# An antibody interface on ferredoxin:thioredoxin reductase

How do you hold a surface that is greasy in the middle and charged around the edges? This site offers hydrophobic side chains, exposed loop backbone, and both acidic and basic groups. A binder has to cover the nonpolar parts while leaving the polar ones a partner or access to water.

Our target is ferredoxin:thioredoxin reductase from a Euryarchaeota archaeon, possibly just one domain of it: MTAAISDEEIEKHTNTLRNFAKSTGYTLNPDDAFLRIIVIGLLENKKRFGYASCPCRIADGQLEKDKDIICPCVYRDPDLVEYGRCLCGLYVNEDYISGKKGREPIPDRRKTHKMSR

We start from this antibody Fv: VH: EVQLQESGPGLVKPGGSLSLSCAASGFTFSNYLMSWVRQTPERGLEWVAYILPNGITSYAPSTVKGRFTVSRDNAKNTLYLQMNSLTSEDTAVYYCAASQFGYGGAFDYWGQGTLVTVSS VL: DIQMTQSPASLSASVGDRVTITCRASENVKKYLAWYQQKPGKSPKLLVYNANKLQEGVPSRFSGSGSGTDFSLTISSLQPEDFATYYCQHDFKTPFTFGSGTKLEIK

Co-folded model of the target and the binder:
């Protein structure tokens, strides 16, 4: 399952994410070791499913069912506002960085979103 | 608070198999990266594997690759390690460990450890 | 794999002493270095993460420093409960690896 994802591939994707975040006004988690873990999870999901689904959510493995959790997921902004981070911790805001938020469990909006359709 | 409790000690012959479990409480298990770390007097502390909340894993190099499988059940707050084809080199104290969300593989919480002995 | 070299392997000191132990990584691990304390028969306890961040509940006499390949842990005034074995560990990339430990003994 854990294929040989090279350091070069990890670094390239991390830089892609940093550039995307910067150009869209978002901030990535400042911990490079944590980012590396999340990026490996994204790349592994991309190899498994063909798209980079959230590594901290259980994917259905079908693109049509997983569109809401493709990174950046549709839950990112409400979770950033309310909890200071997205569920996987890839995206963070100033409340997270300052330590005001981010230690609380984040309820899984995916279940609520799907149930409330 | 936070508690991690590994299953009881095990004695197994070379070539045998053993399953370890780790029961967690006092924190939201499904938000933590969970790891197994083992320790011997000769080799010291040795990270074995981690598993992300969604089941994505990573294993230490070839000494455990293909023989060990880490898994977790987030509904039961339990981490597992399946060990197969054991040798005397696998004799160690095995720790369950948790990494605080948002940080890499520094281990915030540790279980008490459980001794696995592989001996003929 | 990144090798972690600790020194010294053992150290004798008196209560009240200032001690420093070191850890060298074979490759640049940036700041992603942790320190643990372990007493006989007990599991390790995280003291410092990200080179210089003190874990909650750890006394302020402990401090970590360094980046890249060279790191140290300092105890500014040893207490009787500080006699233990200390390990460094990088968490920059897998496999995460530990130093061989520094045993701190009472003189």
């Amino acid at each position: 399952m854990t294929a040989a994802i090279s350091d070069e591939e990890i670094e390239k994707h991390t830089n892609t994410l940093r550039n995307f975040a910067k150009s869209t006004g978002y901030t990535l988690n400042p911990d490079d070791a944590f980012l590396r873990i999340i990026v490996i999870g994204l790349l592994e999901n991309k190899k498994r499913f063909g798209y980079a689904s959230c590594p901290c959510r259980i994917a259905d493995g079908q693109l049509e069912k997983d569109k809401d959790i493709i990174c950046p997921c549709v839950y990112r902004d409400p979770d950033l506002v309310e909890y200071g981070r997205c569920l996987c911790g890839l995206y963070v805001n100033e409340d997270y960085i300052s330590g005001k938020k981010g230690r609380e469990p984040i309820p899984d909006r995916r279940k609520t979103h799907k149930m409330s359709r | 608070e936070v508690q991690l409790q590994e299953s009881g000690p095990g004695l197994v012959k070379p070539g045998g198999s053993l399953s370890l479990s780790c029961a967690a409480s006092g924190f939201t298990f499904s938000n933590y990266l969970m790891s197994w770390v083992r320790q011997t007097p000769e080799r010291g502390l040795e990270w074995v594997a981690y598993i992300l909340p969604n089941g994505i894993t990573s294993y230490a190099p070839s000494t455990v690759k293909g023989r060990f499988t880490v898994s977790r059940d987030n509904a039961k707050n339990t981490l597992y390690l399946q060990m197969n084809s054991l040798t005397s080199e696998d004799t160690a104290v095995y720790y369950c460990a948790a990494s605080q969300f948002g940080y890499g593989g520094a281990f915030d919480y540790w279980g008490q450890g459980t001794l696995v002995t592989v001996s003929s | 794999d990144i090798q972690m070299t600790q020194s010294p392997a053992s150290l004798s000191a008196s209560v009240g002493d200032r001690v420093t132990i070191t850890c060298r990584a074979s490759e640049n691990v940036k700041k992603y270095l942790a320190w643990y304390q372990q007493k006989p028969g007990k599991s390790p306890k995280l003291l410092v993460y990200n080179a210089n961040k003190l874990q909650e509940g750890v006394p302020s006499r402990f401090s970590g420093s360094g980046s890249g390949t060279d790191f140290s842990l300092t105890i500014s005034s040893l207490q009787p409960e500080d006699f233990a074995t200390y390990y460094c560990q990088h968490d920059f990339k897998t496999p995460f690896t530990f130093g061989s430990g520094t045993k701190l003994e009472i003189k």

Every structure and ranking here comes from computation, and no experiment backs them. HC and LC mark the antibody's heavy and light chains, each numbered sequentially, and residues without a prefix belong to the target. Each variant is built on, and compared with, the best design so far, which we call the reference.

## The rim of the site and CDR-H2

We begin with HC p.Asn31Trp and LC p.Tyr32Arg. HC Asn31 grazes Arg85, Leu87, Pro105 and Ile106, while LC Tyr32 lies against Asp31, Asp32 and Ala33 and hydrogen-bonds to the Asp32 backbone. The variant ranks far lower, and no reliable binding mode emerges. Arginine might seem suited to those aspartates, but it gives up the ring's flat surface, and tryptophan may crowd the other site. Either edit could be responsible.

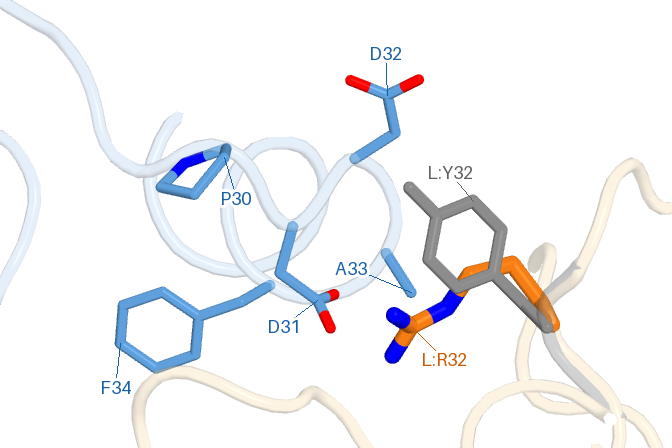
LC p.Tyr32Arg, laid onto the earlier pose near Asp31, Asp32 and Ala33, with the old side chain gray, the new one orange and target residues blue. In every panel, a dashed line is a polar contact in that particular model; the description keeps to bonds found in a majority of the models.

Next is HC p.Ile56Val, at a residue resting on Gly41. Predicted affinity decreases, and the complex cannot be placed with confidence. Glycine leaves the helix surface open, and valine, one carbon shorter than isoleucine, may fail to reach it.

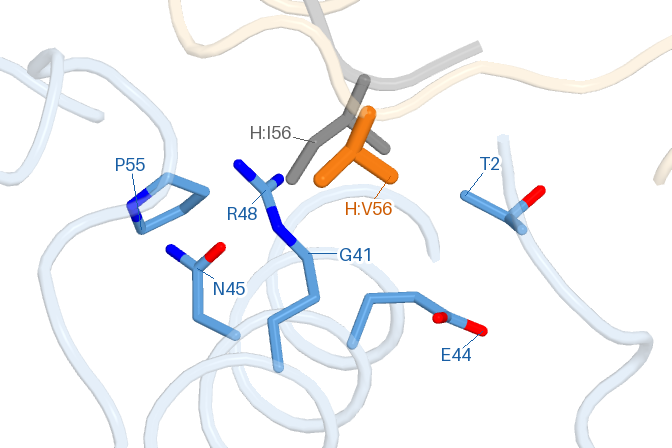
HC p.Ile56Val near Gly41, Glu44, Asn45 and Pro55.

Now we pair HC p.Asn54Ser with LC p.Phe92Tyr. HC Asn54 touches Pro55 and Cys56 and hydrogen-bonds to the Pro55 backbone, while LC Phe92 only brushes Ala33 and Arg36. This variant ranks higher and becomes the reference. The serine keeps its predecessor's contacts and adds Arg57, HC Ile56 gains Pro55, and the tyrosine remains peripheral. A smaller polar residue may let the loops sit closer, although the two edits are not separated.

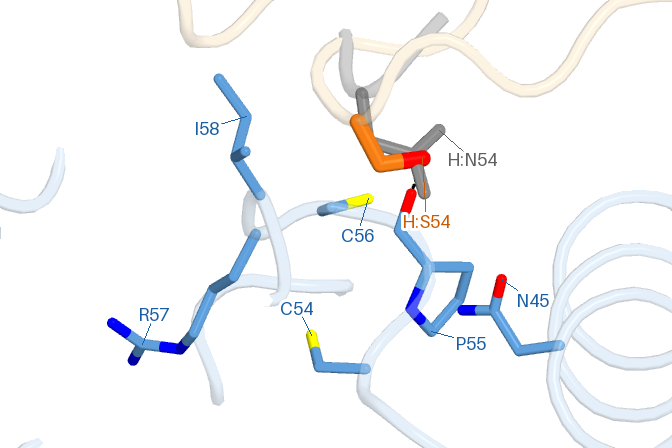
HC p.Asn54Ser beside Pro55, Cys56 and Arg57.

## CDR-H3 and the faces of the target helices

HC p.Gly102Val adds a side chain where glycine lightly touches Asn29, Asp31, Phe34 and Tyr96. Predicted affinity is far lower, with no dependable pose. The branched side chain probably lacks room, or the loop needs a conformation that glycine adopts more easily.

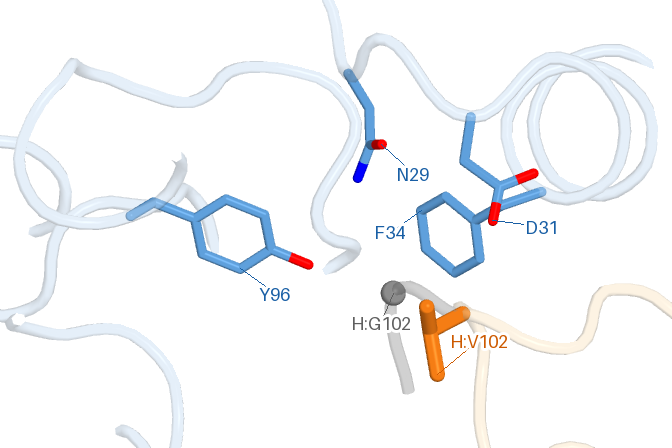
HC p.Gly102Val among Asn29, Asp31, Phe34 and Tyr96.

Consider HC p.Ile56Tyr with LC p.Asn50Trp. The isoleucine contacts Gly41 and Pro55, and the asparagine hydrogen-bonds to Asp31. The pair ranks much worse. The tyrosine lies against Ile40 and Glu44 instead, the tryptophan only skims Asp31, and HC Thr28 loses Pro105. New hydrogen bonds, from LC Tyr32 to Asp31 and between the HC Ser54 and Pro55 backbones, apparently cannot offset the disturbed fit.

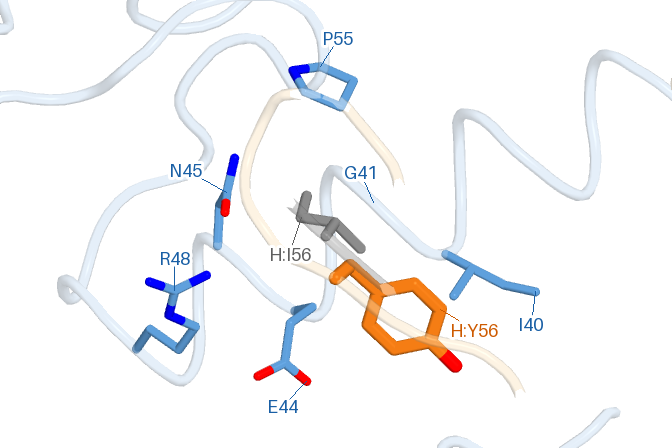
HC p.Ile56Tyr near Ile40, Gly41, Glu44 and Pro55.

HC p.Leu33Met and HC p.Tyr50Phe both face Ile37, which the leucine contacts and the tyrosine just reaches. The ranking is essentially unchanged, so the reference stays. Both new residues rest against Ile37, suggesting that this patch accepts more than one kind of nonpolar cover.

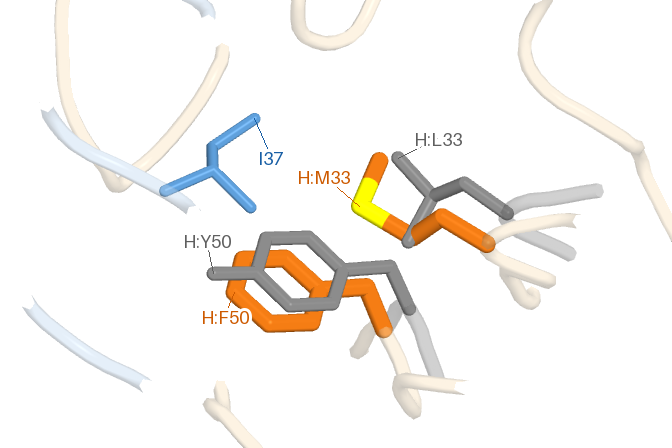
HC p.Leu33Met and HC p.Tyr50Phe around Ile37.

Then come HC p.Ser54Arg and LC p.Tyr32Gly. The serine bonds to the Pro55 backbone and touches Pro55, Cys56 and Arg57; the tyrosine covers Asp32 and Ala33 and bonds to the Asp32 backbone. Predicted affinity falls sharply, and the binding geometry becomes uncertain. Placing a long cation near Arg57 and removing the aromatic ring are both plausible causes.

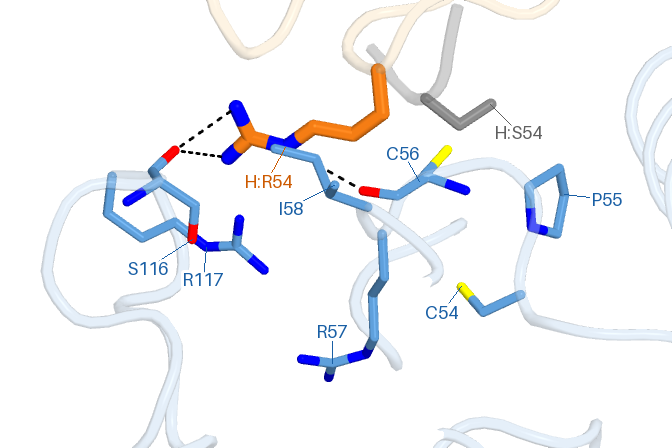
HC p.Ser54Arg beside Pro55, Cys56, Arg57 and Ile58.

HC p.Ser54Asp changes that same serine, together with HC p.Phe101Leu, whose original ring meets Phe34 and Cys88. The variant ranks about level with the reference and is not adopted. Aspartate hydrogen-bonds to Asn45 and holds Pro55 backbone to backbone, while leucine contacts Phe34, Cys56 and Cys88. HC Gln100 engages Arg103 and HC Gly102 bonds to Asn29, but HC Ile56 loses Pro55. A compact polar residue and a hydrophobic one seem to preserve the original roles.

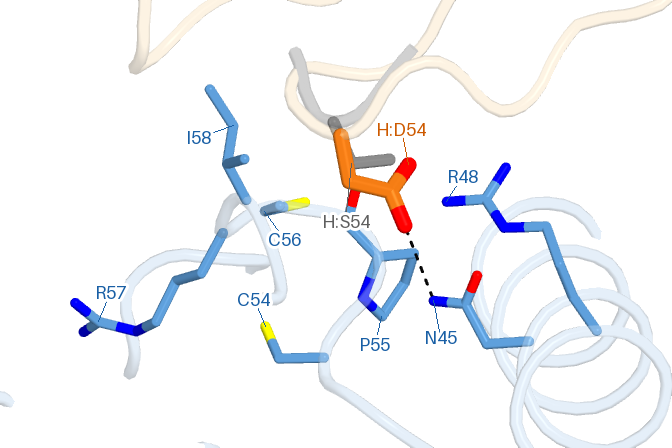
HC p.Ser54Asp near Asn45, Pro55 and Arg57.

We next combine HC p.Ile56Lys, at the Gly41 and Pro55 contact, with HC p.Gly102Phe, at the light contact with Asn29, Asp31, Phe34 and Tyr96. The combination is expected to reduce affinity greatly, and it yields no trustworthy pose. Given the earlier valine result at HC position 102, crowding there is a reasonable suspect, so we learn little about lysine itself.

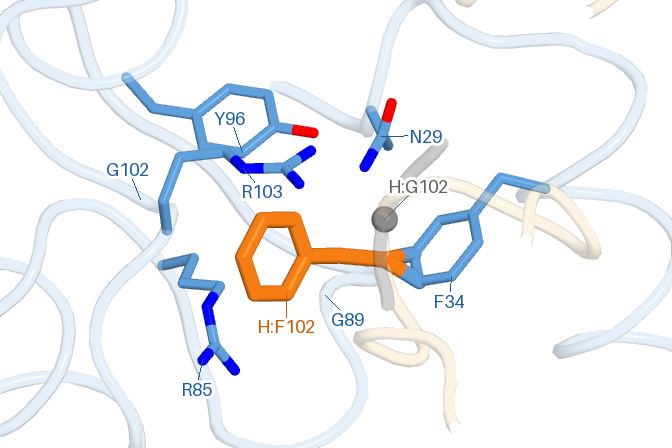
HC p.Gly102Phe near Asn29, Phe34 and Tyr96.

## Around the heavy-chain loops

HC p.Thr57Asn alters a residue with no consistent target contact. Predicted affinity increases, and we carry this variant forward as the reference. The asparagine makes no stable contact here either, although the HC Gly102 backbone gains a hydrogen bond to Asn29. An indirect effect on loop shape is possible, but the contacts do not establish a cause.

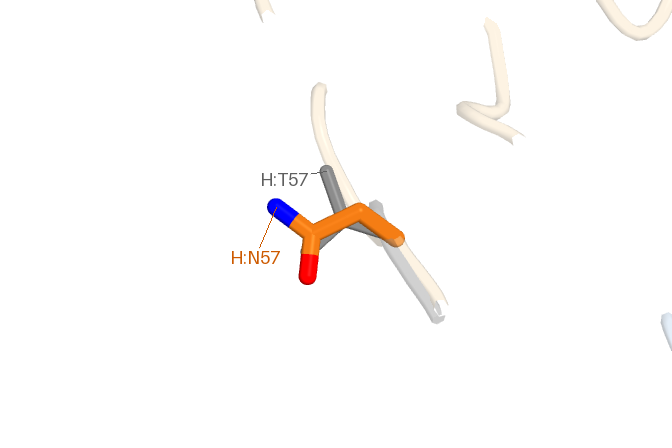
HC p.Thr57Asn, with no target residue close enough to be drawn.

With HC p.Gly104Tyr, we replace a glycine that brushes Asp31, Ala33, Phe34 and Ile37. The variant ranks far worse, and its placement is unresolved. Those neighbors might look inviting for an aromatic ring, but the helix probably sits too close to admit one.

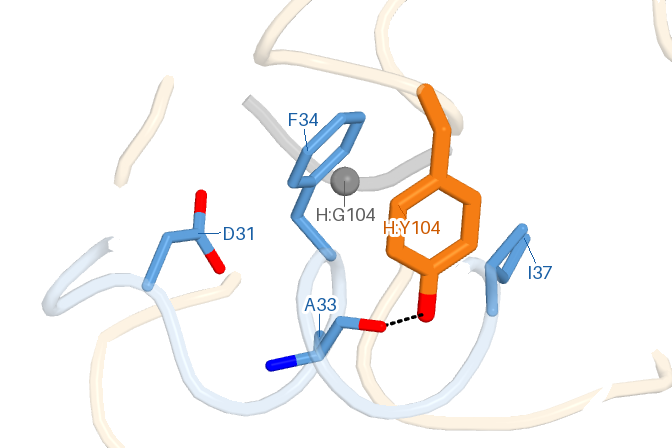
HC p.Gly104Tyr facing Asp31, Ala33, Phe34 and Ile37.

Now take HC p.Gly102Leu with LC p.Tyr49Arg. In the current reference, the glycine backbone hydrogen-bonds to Asn29 and Tyr96, and the framework tyrosine grazes Arg103. Predicted affinity is much lower, without a credible pose. Like valine and phenylalanine, leucine may obstruct a close backbone approach, and the new arginine could also repel Arg103.

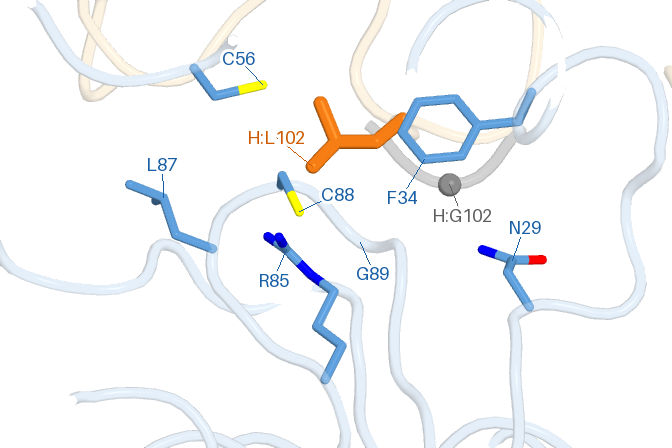
HC p.Gly102Leu, laid onto the earlier pose near Asn29, Phe34 and Cys88.

HC p.Ile56Tyr returns on its own, again replacing the contact with Gly41 and Pro55. It ranks far below the reference, and no convincing complex forms in the model. Tyrosine is therefore unfavorable even without the accompanying tryptophan. Taken with valine, this suggests a narrow preference for size and shape.

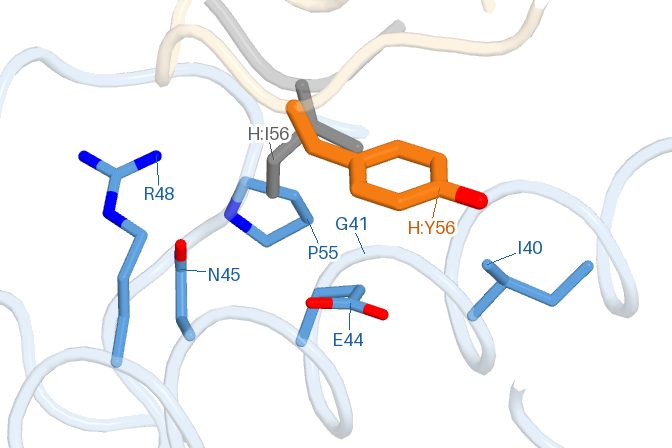
HC p.Ile56Tyr near Gly41, Glu44, Asn45 and Pro55.

## The target's cysteine loops and their neighbors

HC p.Leu52Phe changes a contact with Ile37, while LC p.Tyr49Asn changes the residue skimming Arg103. Predicted affinity decreases substantially. The phenylalanine reaches Ile37, Ile38, Gly41 and Pro55, HC Ile56 gains Asn45, and HC Phe101 gains Ile38. However, the new asparagine has no lasting contact, and the hydrogen bonds from LC Tyr32 to Asp32 and LC Asn50 to Asp31 disappear. Extra heavy-chain packing may come at the light chain's expense, though either edit could cause that loss.

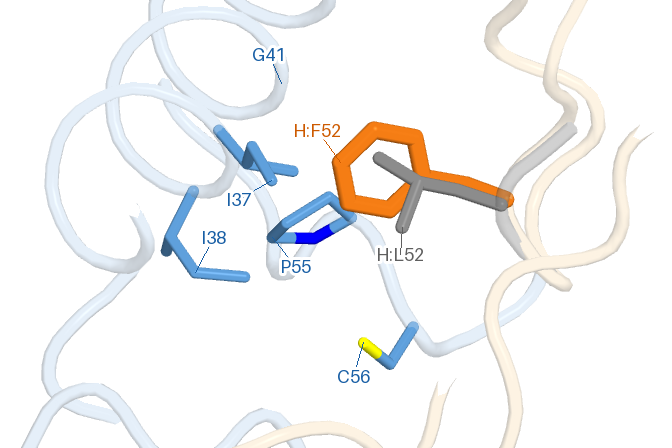
HC p.Leu52Phe among Ile37, Ile38, Gly41 and Pro55.

HC p.Ser54Tyr replaces a serine that nestles against Pro55 and hydrogen-bonds to its backbone. This variant ranks much lower. The pose shifts, leaving the tyrosine against Cys56. HC Asn31 loses its bond to the Ile106 backbone, HC Ile56 loses Pro55, and HC Phe101 loses Cys56. Bulk here seems to dislodge contacts well beyond the edited residue.

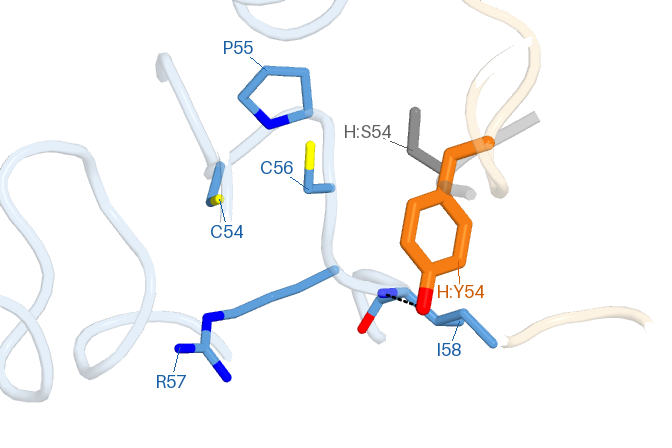
HC p.Ser54Tyr beside Pro55, Cys56 and Arg57.

We turn to HC p.Asn31Gln and HC p.Pro53Gly. The asparagine hydrogen-bonds to the Ile106 backbone, and the proline sits against Cys56. Predicted affinity is far higher, making this the new reference. Glutamine keeps the hydrogen bond and adds contact with Leu87 and Pro105, while glycine lightly touches the stretch from Pro55 to Ile58. HC Leu52 gains Pro55, HC Ile56 trades Gly41 and Pro55 for Arg48 and Phe49, and the LC Tyr32 bond to Asp32 drops out in this comparison. A longer amide and a more flexible CDR-H2 may both help, but neither is tested alone.

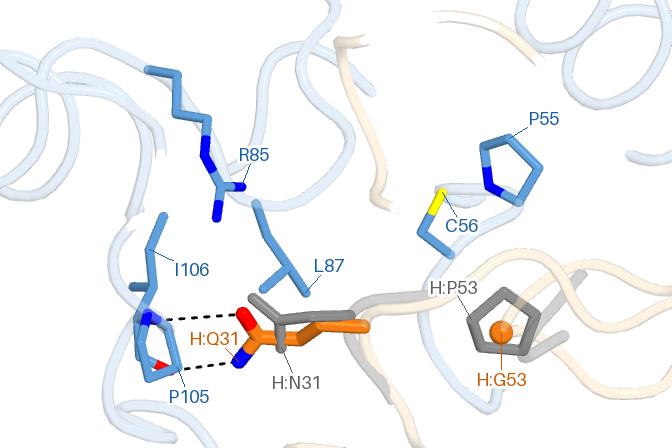
HC p.Asn31Gln and HC p.Pro53Gly near Pro55, Cys56, Leu87, Pro105 and Ile106.

HC p.Phe101Met replaces the ring contacting Phe34, Cys56 and Cys88. Predicted affinity barely moves, and we keep the reference. Methionine retains only Phe34, while HC Leu33 picks up Ile37 and LC Asn50 bonds to Asp31. As with leucine, hydrophobic character seems to matter more than aromaticity.

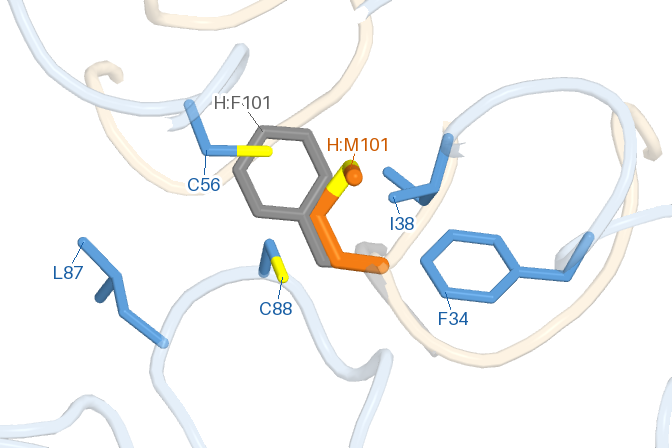
HC p.Phe101Met near Phe34, Cys56 and Cys88.

## The whole interface

The best design overall carries HC p.Asn31Gln, HC p.Pro53Gly, HC p.Asn54Ser, HC p.Thr57Asn and LC p.Phe92Tyr. It ranks far above the start, and its interface is predicted with confidence.

Here is its sequence: VH: EVQLQESGPGLVKPGGSLSLSCAASGFTFSQYLMSWVRQTPERGLEWVAYILGSGINSYAPSTVKGRFTVSRDNAKNTLYLQMNSLTSEDTAVYYCAASQFGYGGAFDYWGQGTLVTVSS VL: DIQMTQSPASLSASVGDRVTITCRASENVKKYLAWYQQKPGKSPKLLVYNANKLQEGVPSRFSGSGSGTDFSLTISSLQPEDFATYYCQHDYKTPFTFGSGTKLEIK

In the final model, HC Asn57 does reach the target, hydrogen-bonding to Asn45 and the Gly41 backbone. The LC Tyr32 bond to the Asp32 backbone is also present, so its earlier loss is uncertain.

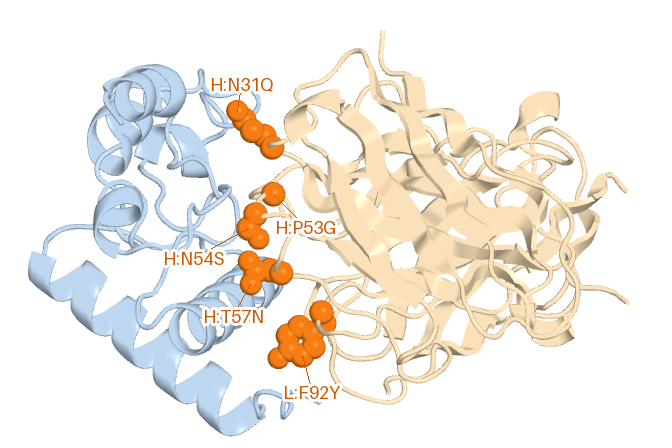
The final complex, with the target pale blue, the binder pale orange and side chains that differ from the start as orange spheres.

So what does this target want? The predictions favor nonpolar cover for its hydrophobic center: HC Tyr50 and HC Leu52 on Ile37, and a hydrophobic HC residue 101 against Phe34. They favor glycine at HC positions 102 and 104, where the loop runs close to the target. In CDR-H2, the preferred combination is glycine at 53, a small polar residue at 54 to bond with the Pro55 backbone, isoleucine at 56 and asparagine at 57.

Around the rim, the favored design has HC Gln31 reaching Leu87, Pro105 and the Ile106 backbone, with HC Gln100, HC Tyr103 and LC Tyr49 engaging Arg103. LC Tyr32 covers the start of the Asp32 helix, while LC Lys30 and LC Lys93 form salt bridges with Asp32 and Asp7, respectively.

The predictions argue against replacing either of those CDR-H3 glycines, putting bulk at HC position 54, or shortening or enlarging HC Ile56. Less certainly, because the edits come in pairs, they also discourage large rings at HC positions 31 and 52 and replacing LC Tyr32, LC Tyr49 or LC Asn50. On this surface, they favor small adjustments that preserve close backbone contacts.